A phenylalanine in a helix near the C-terminus is the landmark of this site, flanked by a tryptophan and two leucines and lying beside strands rich in arginine. The target is a DUF1707 domain-containing protein from Actinomycetes, and the binder is a 93-residue minibinder. All structures and outcomes here are model predictions, with nothing measured experimentally.

Target: MSGEITPTGKGSGPGSPPELRASHADRDRVVDVLRVAAGDGLLDADELDERVEAALSARTLSELAPLTADLPAVRTGDAAAKDVVRIEQIHSSAIVRTGRWVVPRTMELAVTYCAVTLDFTDAVITHDTLRIDVAMVGKTLTLITPPGVEVDTDSLQLVHCRIRHRPAPARPGTPVPPVSLRVELVGQKAHGRIVIRPARRTFVQWLLRGAAPGPADG

Starting binder: SEMRRVAERFARRYDAAANQGEEELELDFELDGQRYRFRAEFDPESESAPGEVFAAFILALGREQPPYRHYAERVHPDDVAGLRAVYLDIMAQ

Predicted complex (target, then binder):
């Protein structure tokens, strides 16, 4: 059917062999360790330059490991999760993160006239915080927040832009769940709006609301 | 039935547009050998938008296709029970 387009033209599928390849985040983490070590006086400028060059060229974790092996221990686990996701887009299709996407520690949104939706309903949340550095112009930034996800907008600058914050409705007799993720918005959005809301029902779920069969009502 | 498939396509296209933050629904469909395009502007963040857009769709269909006018006579944008009844009747075909 020529009327049906493929859903995505560009999958970034992993086609790698079983060798442990270094991600961009792995390389960035090593570079951060090297900079700290240089600032502490453990590396001079020439050593820093050499090791940073090697880190940026590394393709595998085994190539990265020796670059920091002689330096003081870095906090493991949480340091390996220094995930920065940068989204740059100008005048394009809406950007959507939904389903079981992995929530990074930091997102940078450099987006002009493109809607952004971050749906946390089924997201994989492994940290207690997400910082979003907003640099947006126009259109809507939408955050869909299940119970336990809070959004802090106190540090965000708005220019001709309005925030609509709809919390999840309280369930009668049910305690509010503890916060499992705090999302901090910083930076600036000009024009458009920001919407923070719970998940909405699908069209069918919306239409059939209150119609669920009960034996007495049927 | 052909009308059931059209209603299913409406629901999928509405959900896709709303989830992506779009402010216009565009639905291409074929019914009784004729091709149609439905367009409606909506606020994807409005809680009443699903009913308003569905009512607009059924009303427009009843104007263009007399055999479907009886559905249009039963819809009101703020009457969810009526919208539900029409949808379910379509799905039972």
């Amino acid at each position: 059917m020529s009327g049906e387009i493929t859903p995505t033209g560009k999958g970034s599928g992993p086609g790698s062999p079983p060798e442990l390849r270094a991600s961009h985040a792995d390389r960035d983490r090593v570079v951060d360790v090297l900079r700290v070590a240089a600032g502490d006086g453990l590396l001079d400028a020439d050593e820093l330059d050499e090791r940073v060059e090697a880190a940026l060229s590394a393709r595998t974790l085994s190539e990265l490991a020796p670059l920091t092996a002689d330096l003081p221990a870095v906090r493991t686990g949480d340091a390996a999760a220094k995930d920065v996701v940068r989204i740059e887009q100008i005048h394009s299709s809406a950007i959507v993160r939904t389903g079981r996407w992995v929530v990074p520690r930091t997102m940078e949104l450099a987006v002009t006239y493109c809607a952004v939706t971050l749906d946390f309903t089924d997201a994989v949340i492994t940290h207690d915080t997400l910082r979003i550095d907003v640099a947006m112009v126009g259109k809507t930034l939408t955050l869909i927040t299940p119970p336990g996800v809070e959004v802090d907008t106190d540090s965000l600058q708005l220019v001709h832009c309005r925030i609509r914050h709809r919390p999840a409705p309280a369930r009668p007799g049910t305690p509010v769940p503890p916060v499992s993720l705090r999302v901090e918005l910083v930076g600036q959005k000009a024009h458009g709006r920001i919407v923070i809301r719970p998940a909405r029902r699908t069209f069918v779920q919306w239409l059939l609301r209150g119609a669920a069969p009960g034996p007495a009502d049927g | 039935s052909e009308m059931r498939r059209v209603a299913e396509r409406f629901a999928r296209r509405y959900d896709a547009a709303a989830n992506q933050g779009e402010e216009e629904l565009e639905l291409d469909f074929e019914l009784d050998g004729q091709r149609y395009r439905f367009r409606a502007e909506f606020d994807p963040e409005s809680e009443s938008a699903p009913g308003e857009v569905f009512a607009a769709f059924i009303l427009a269909l009843g104007r263009e296709q007399p055999p479907y006018r009886h559905y249009a006579e039963r819809v009101h944008p703020d009457d969810v029970a009526g919208l539900r009844a029409v949808y379910l009747d379509i799905m039972a075909q």

That phenylalanine is the target's Phe203, initially surrounded by binder residues including Phe10, Tyr14, Phe54 and Tyr87. Below, mutated residues belong to the binder and the partners they touch belong to the target.

## Round 1

The mutations are Asp43→Gln + Phe54→Val + Arg84→Ala + Leu88→Tyr. Asp43 has no steady partner, Phe54 rests on Phe203, Arg84 hydrogen-bonds to Leu207's backbone, and Leu88 grazes Leu208. The variant underperforms badly in silico and cannot be confidently placed. Lost aromatic packing is one possible cause.

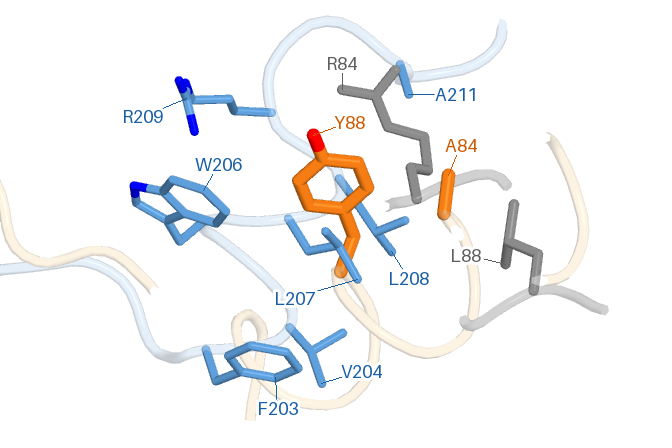
Arg84→Ala and Leu88→Tyr near Leu207 and Leu208, with old side chains gray, new ones orange and target residues blue. These views use one predicted model apiece and draw its polar contacts as dashes; a bond that most other predictions lack is treated as absent in the text.

## Round 2

Glu45→Asp shortens a loop residue that forms salt bridges with Arg197 and Arg200. It outperforms the start in silico and becomes the working design. The pose shifts, and Asp45 pairs with Arg164, Arg166 and Arg200, while binder Asn19 picks up Arg197. The shorter acid seems to fit this arginine cluster better.

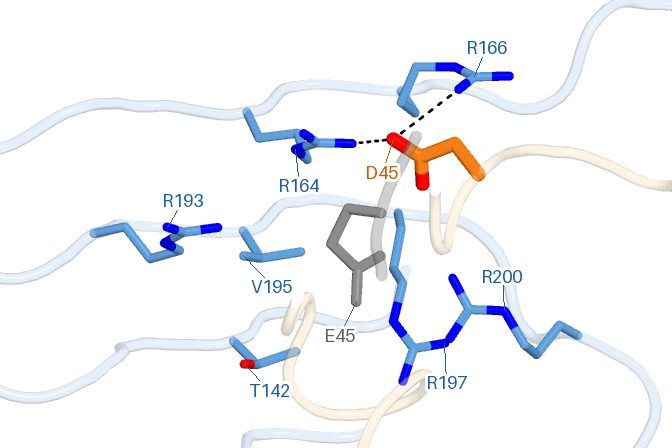
Glu45→Asp among Arg164, Arg166, Arg197 and Arg200.

## Round 3

Next comes Asn19→Tyr + Asp45→Glu + Glu47→Arg + Pro50→Ile. Asn19 bonds to Arg197, Asp45 holds three arginines, and Glu47 and Pro50 contact Trp206. The result is far inferior by the score, with no reliable pose. Undoing the previous gain and adding positive charge near arginines may both contribute.

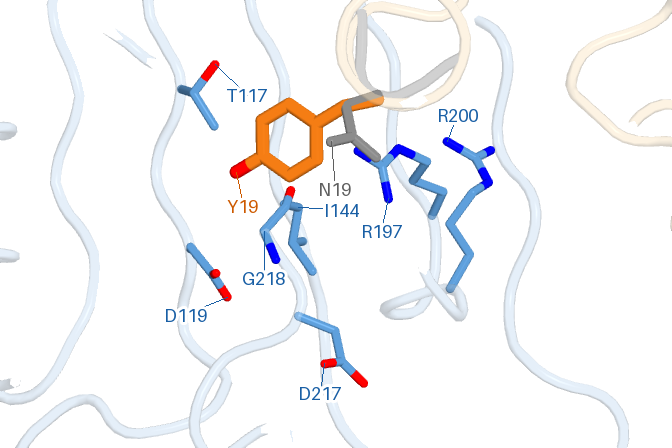
Asn19→Tyr near Thr117 and Arg197.

## Round 4

Ala18→Val + Asn19→Gln + Leu27→Phe + Pro50→Asn alters contacts with Arg200 (Ala18), Arg197 (Asn19), and Phe203 and Trp206 (Pro50), plus a strand position without steady contact. Superior by the score, the set is carried forward. In a shifted pose, Val18 lies against Arg200, Gln19 bonds to Thr98 and Thr117, and Asn50 keeps the aromatic packing while bonding to Arg200. The added hydrogen bonds may help, though no mutation is isolated.

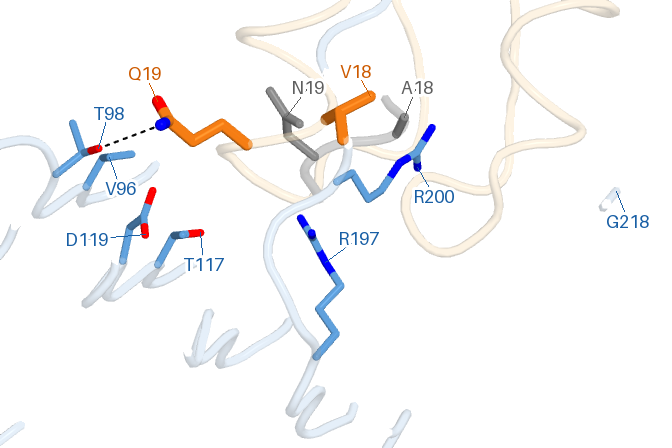
Asn19→Gln and Ala18→Val beside Thr98, Thr117, Arg197 and Arg200.

## Round 5

In Gln20→Ile + Ser46→Asp + Asn50→Val + Val80→Glu, Gln20 touches Ala94, Ser46 and Asn50 bond to Arg200, and Val80 sits on Trp206. The variant underperforms sharply in silico and has no dependable placement. Putting a charge against tryptophan and removing Asn50's amide are plausible costs.

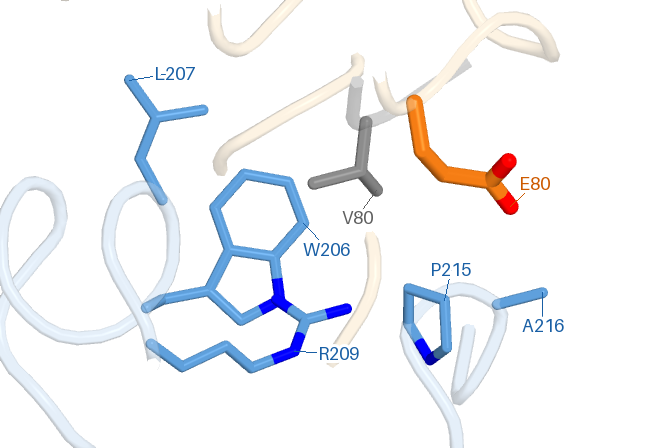
Val80→Glu near Trp206 and Leu207.

## Round 6

This round tests Ala11→Arg + Glu47→Gly + Leu83→Phe + Arg84→Trp. Ala11 and Leu83 skim the target helix, Glu47 pairs with Arg201, and Arg84 lies on Leu207 and Leu208, close to the like-charged Arg209. By the score it is much inferior, and its pose is uncertain. Three bulkier residues may crowd the helix, while glycine forfeits a salt bridge.

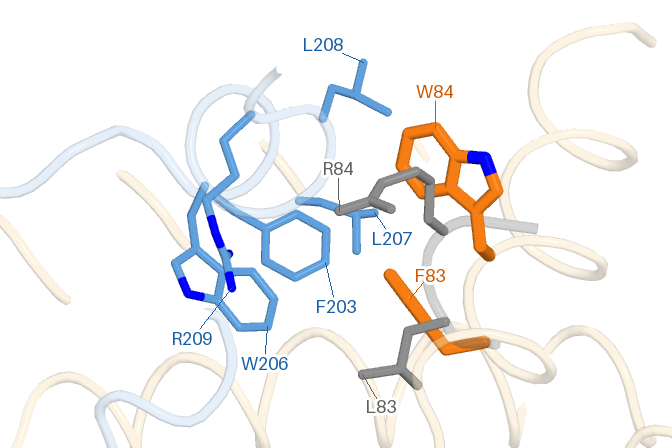
Arg84→Trp and Leu83→Phe facing Trp206, Leu207 and Leu208.

## Round 7

The set is Tyr14→Phe + Gly21→Ala + Leu59→Arg + Arg84→Ala. Tyr14 contacts Phe203, Arg84 still neighbors Arg209, and the other two lack steady partners. It outperforms the working design in silico and replaces it. The pose shifts, with Phe14 on Phe203, Ala21 brushing Thr142 and Ala84 on Leu207. Relief of charge repulsion may contribute, and Ala84 now looks an unlikely sole cause of the first round's loss.

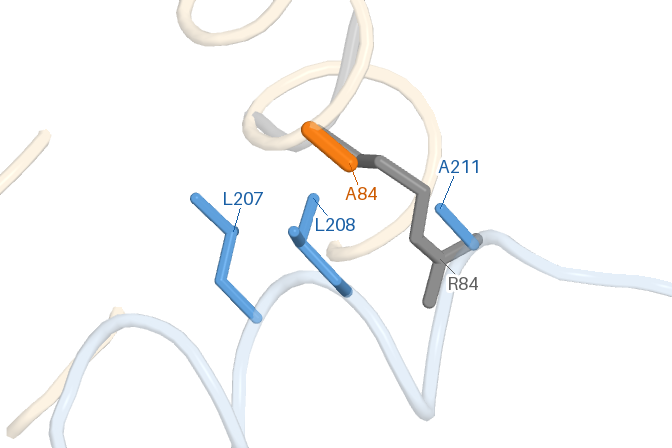
Arg84→Ala beside Leu207 and Leu208.

## Round 8

Ala21→Ile + Phe54→Asp + Leu88→Tyr changes residues that touch Thr142 lightly, Phe203 and Leu208, respectively. In silico it underperforms by a wide margin, yielding no trustworthy pose. Aspartate is probably a poor substitute for a ring in a hydrophobic pocket, though the other mutations may matter too.

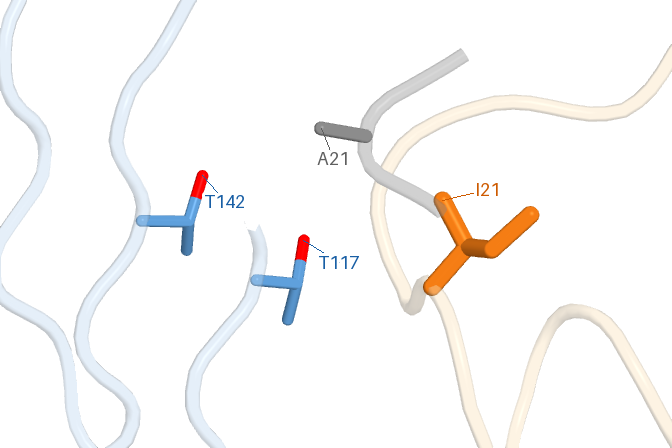
Ala21→Ile near Thr117 and Thr142.

## Round 9

In Glu23→Ile + Ala40→Met + Ser48→Glu, loop residue Glu23 forms a salt bridge with Arg193, Ala40 grazes Ser2 and Gly3, and Ser48 has no steady contact. This variant is superior by the score and becomes the working design. Ile23 only brushes Arg193, the other two have no steady partner, and binder Asn50 regains packing on Phe203, lost in round 7. These contacts do not clearly explain the gain.

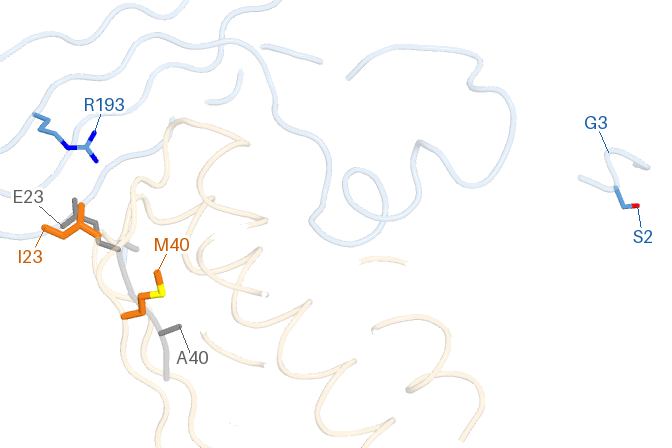
Glu23→Ile and Ala40→Met with Arg193, Ser2 and Gly3.

## Round 10

The mutations are Phe14→Leu + Gln19→Asn + Ala21→Gly + Asp45→Glu. Phe14 meets Phe203, Gln19 touches Val96 and Thr117, Ala21 rests on Thr140, and Asp45 now bridges Arg164 and Arg193. The combination is greatly inferior by the score. Leu14 still reaches Phe203, but the Val96 and Thr140 packing disappears. Glu45 keeps only the Arg164 bridge, which binder Asp43 loses, suggesting again that the acid's length matters.

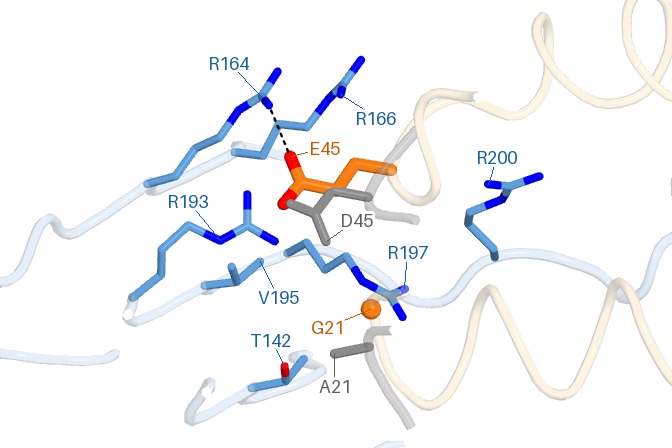
Asp45→Glu and Ala21→Gly near Arg164, Arg166 and Arg193.

## Round 11

Phe14→Val + Gln19→Asn + Asp45→Leu + Glu47→Trp revisits three of those positions, along with Glu47, which holds Arg201 and touches Trp206. It underperforms heavily in silico. The pose moves, Leu45 and Trp47 make backbone hydrogen bonds but no salt bridges, and binder Phe10 leaves Phe203. Hydrophobic side chains seem unable to replace these acids.

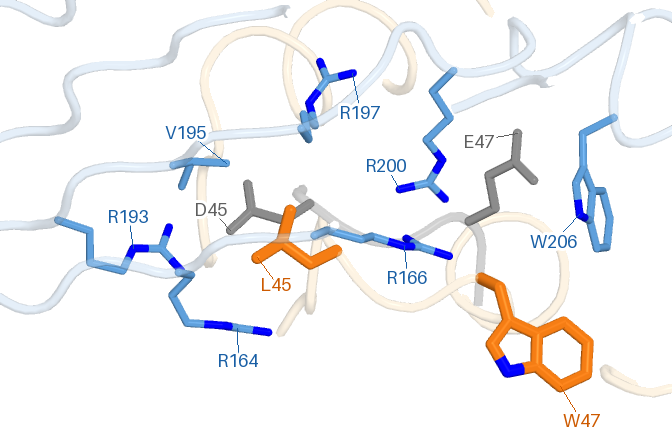
Asp45→Leu and Glu47→Trp near Arg164, Arg193 and Trp206.

## Round 12

Gln20→Asn + Asp45→Ser + Phe54→Val + Leu83→Gln affects Gln20's contact with Ala94, Asp45's salt bridges, Phe54's packing on Phe203 and Leu83's light touch on Trp206 and Leu207. The outcome is far inferior by the score, with the binder's position unresolved. Losing charge pairing and aromatic packing together could explain it.

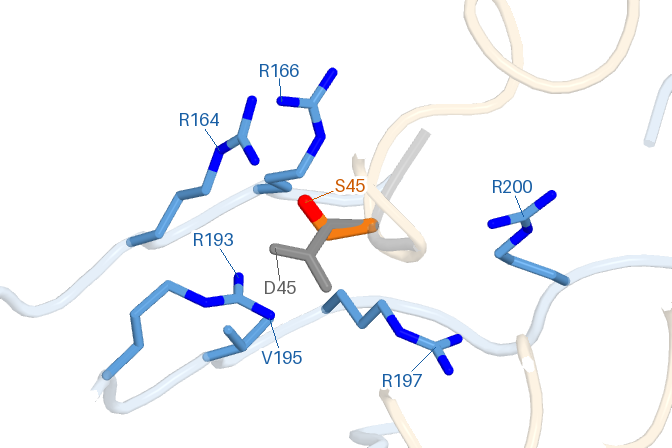
Asp45→Ser near Arg164 and Arg193.

## Round 13

Glu47→Met changes one residue in the binder's second helix, which binds both the side chain and backbone of Arg201 and leans on Trp206. The mutant underperforms severely in silico. Met47 packs against Arg200, Trp206 and Gly218 but loses both links to Arg201, implying that packing cannot stand in for the carboxylate.

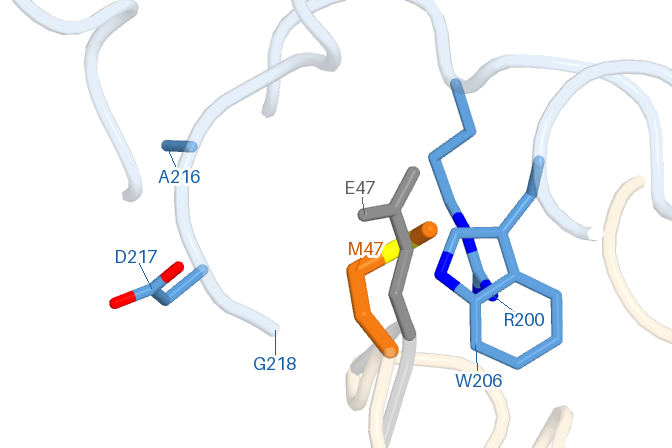
Glu47→Met beside Arg200, Trp206 and Gly218.

## Round 14

In Phe10→Tyr + Asp15→Asn + Glu47→Asp + Phe54→Leu, both phenylalanines contact Phe203, Asp15 bonds to its backbone, and Glu47 holds Arg201. By the score the variant is much inferior, and no convincing pose emerges. Each swap is conservative, but together they may disturb a close fit, and Asp47 may be too short.

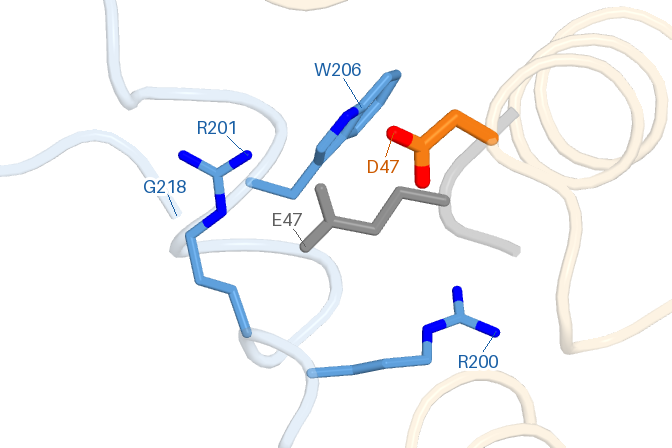
Glu47→Asp near Arg201 and Trp206.

## Round 15

Val18→Pro replaces a residue in the binder's first helix that lies against Arg200. In silico it underperforms by a large margin. Pro18 has no steady partner, the pose shifts, and binder Gln19 and Gln20 leave Val96, Thr117 and Ala94. Proline lacks a backbone amide hydrogen and probably distorts the helix.

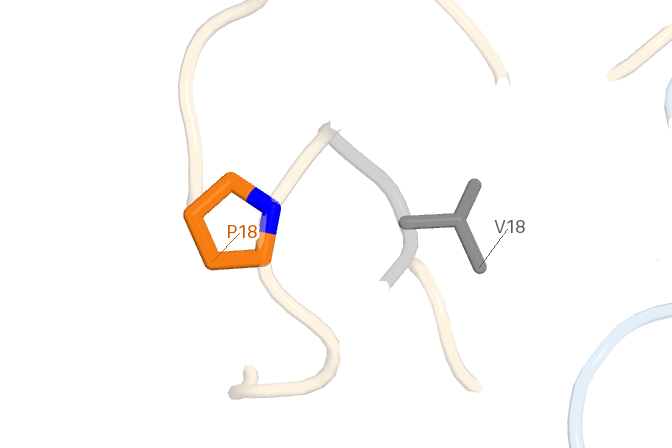
Val18→Pro, with no target residue close enough to draw.

## Round 16

The set is Ala21→Asp + Pro44→Glu + Ser46→Trp + Phe54→Val. Ala21 touches Thr140, Pro44 and Ser46 make backbone hydrogen bonds to Arg200, and Phe54 contacts Phe203. The variant is far inferior by the score and cannot be placed reliably. A reshaped loop or the missing ring could be responsible.

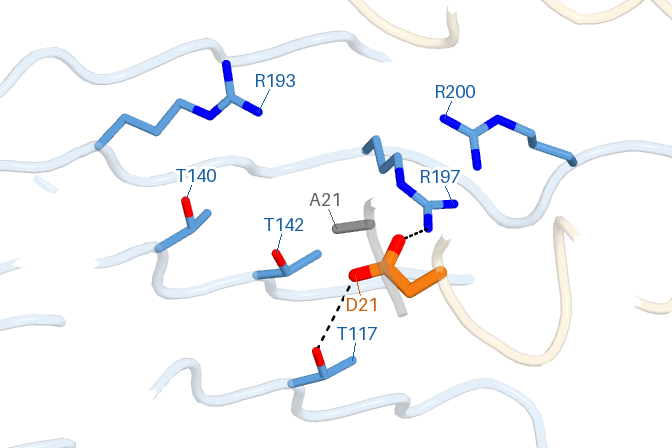
Ala21→Asp near Thr140, Thr142 and Arg193.

## What the predictions favor

The best design comes from round 9 and carries the mutations of rounds 2, 4, 7 and 9. It is far superior to the start by the score, with a confidently predicted interface.

Final binder: SEMRRVAERFARRFDAAVQQAEIELEFDFELDGQRYRFRMEFDPDSEEANGEVFAAFIRALGREQPPYRHYAERVHPDDVAGLAAVYLDIMAQ

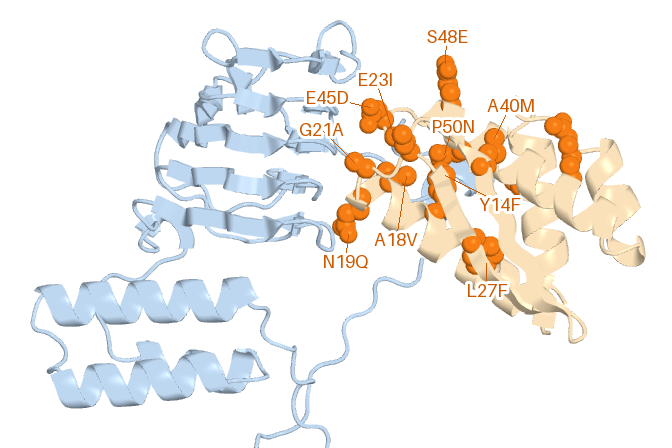
The final complex, with the target pale blue, the binder pale orange and side chains differing from the start as orange spheres.

The predictions favor a hydrophobic cradle for the target helix. Binder Phe10, Phe14 and Phe54 surround Phe203, Asp15 bonds to its backbone, and Val80, Ala84, Tyr87 and Leu88 cover Val204 and Trp206 through Leu208. Every variant lacking Phe54 loses a confident pose, although that position never changes alone.

Against the target's arginines, they favor well-placed acids: Asp45 for Arg164 and Arg193, and Glu47 for Arg201, both supported by single mutations. Binder Val18, Asn50 and the backbone of Pro44 and Ser46 hold Arg200, while Gln19, Gln20 and Ala21 rest on the neighboring target surface.

The predictions argue against proline at binder position 18 and against lengthening Asp45 or neutralizing Glu47. Less firmly, they discourage removing the charge at 45, shrinking the rings around Phe203, and putting charge or extra bulk into the cradle.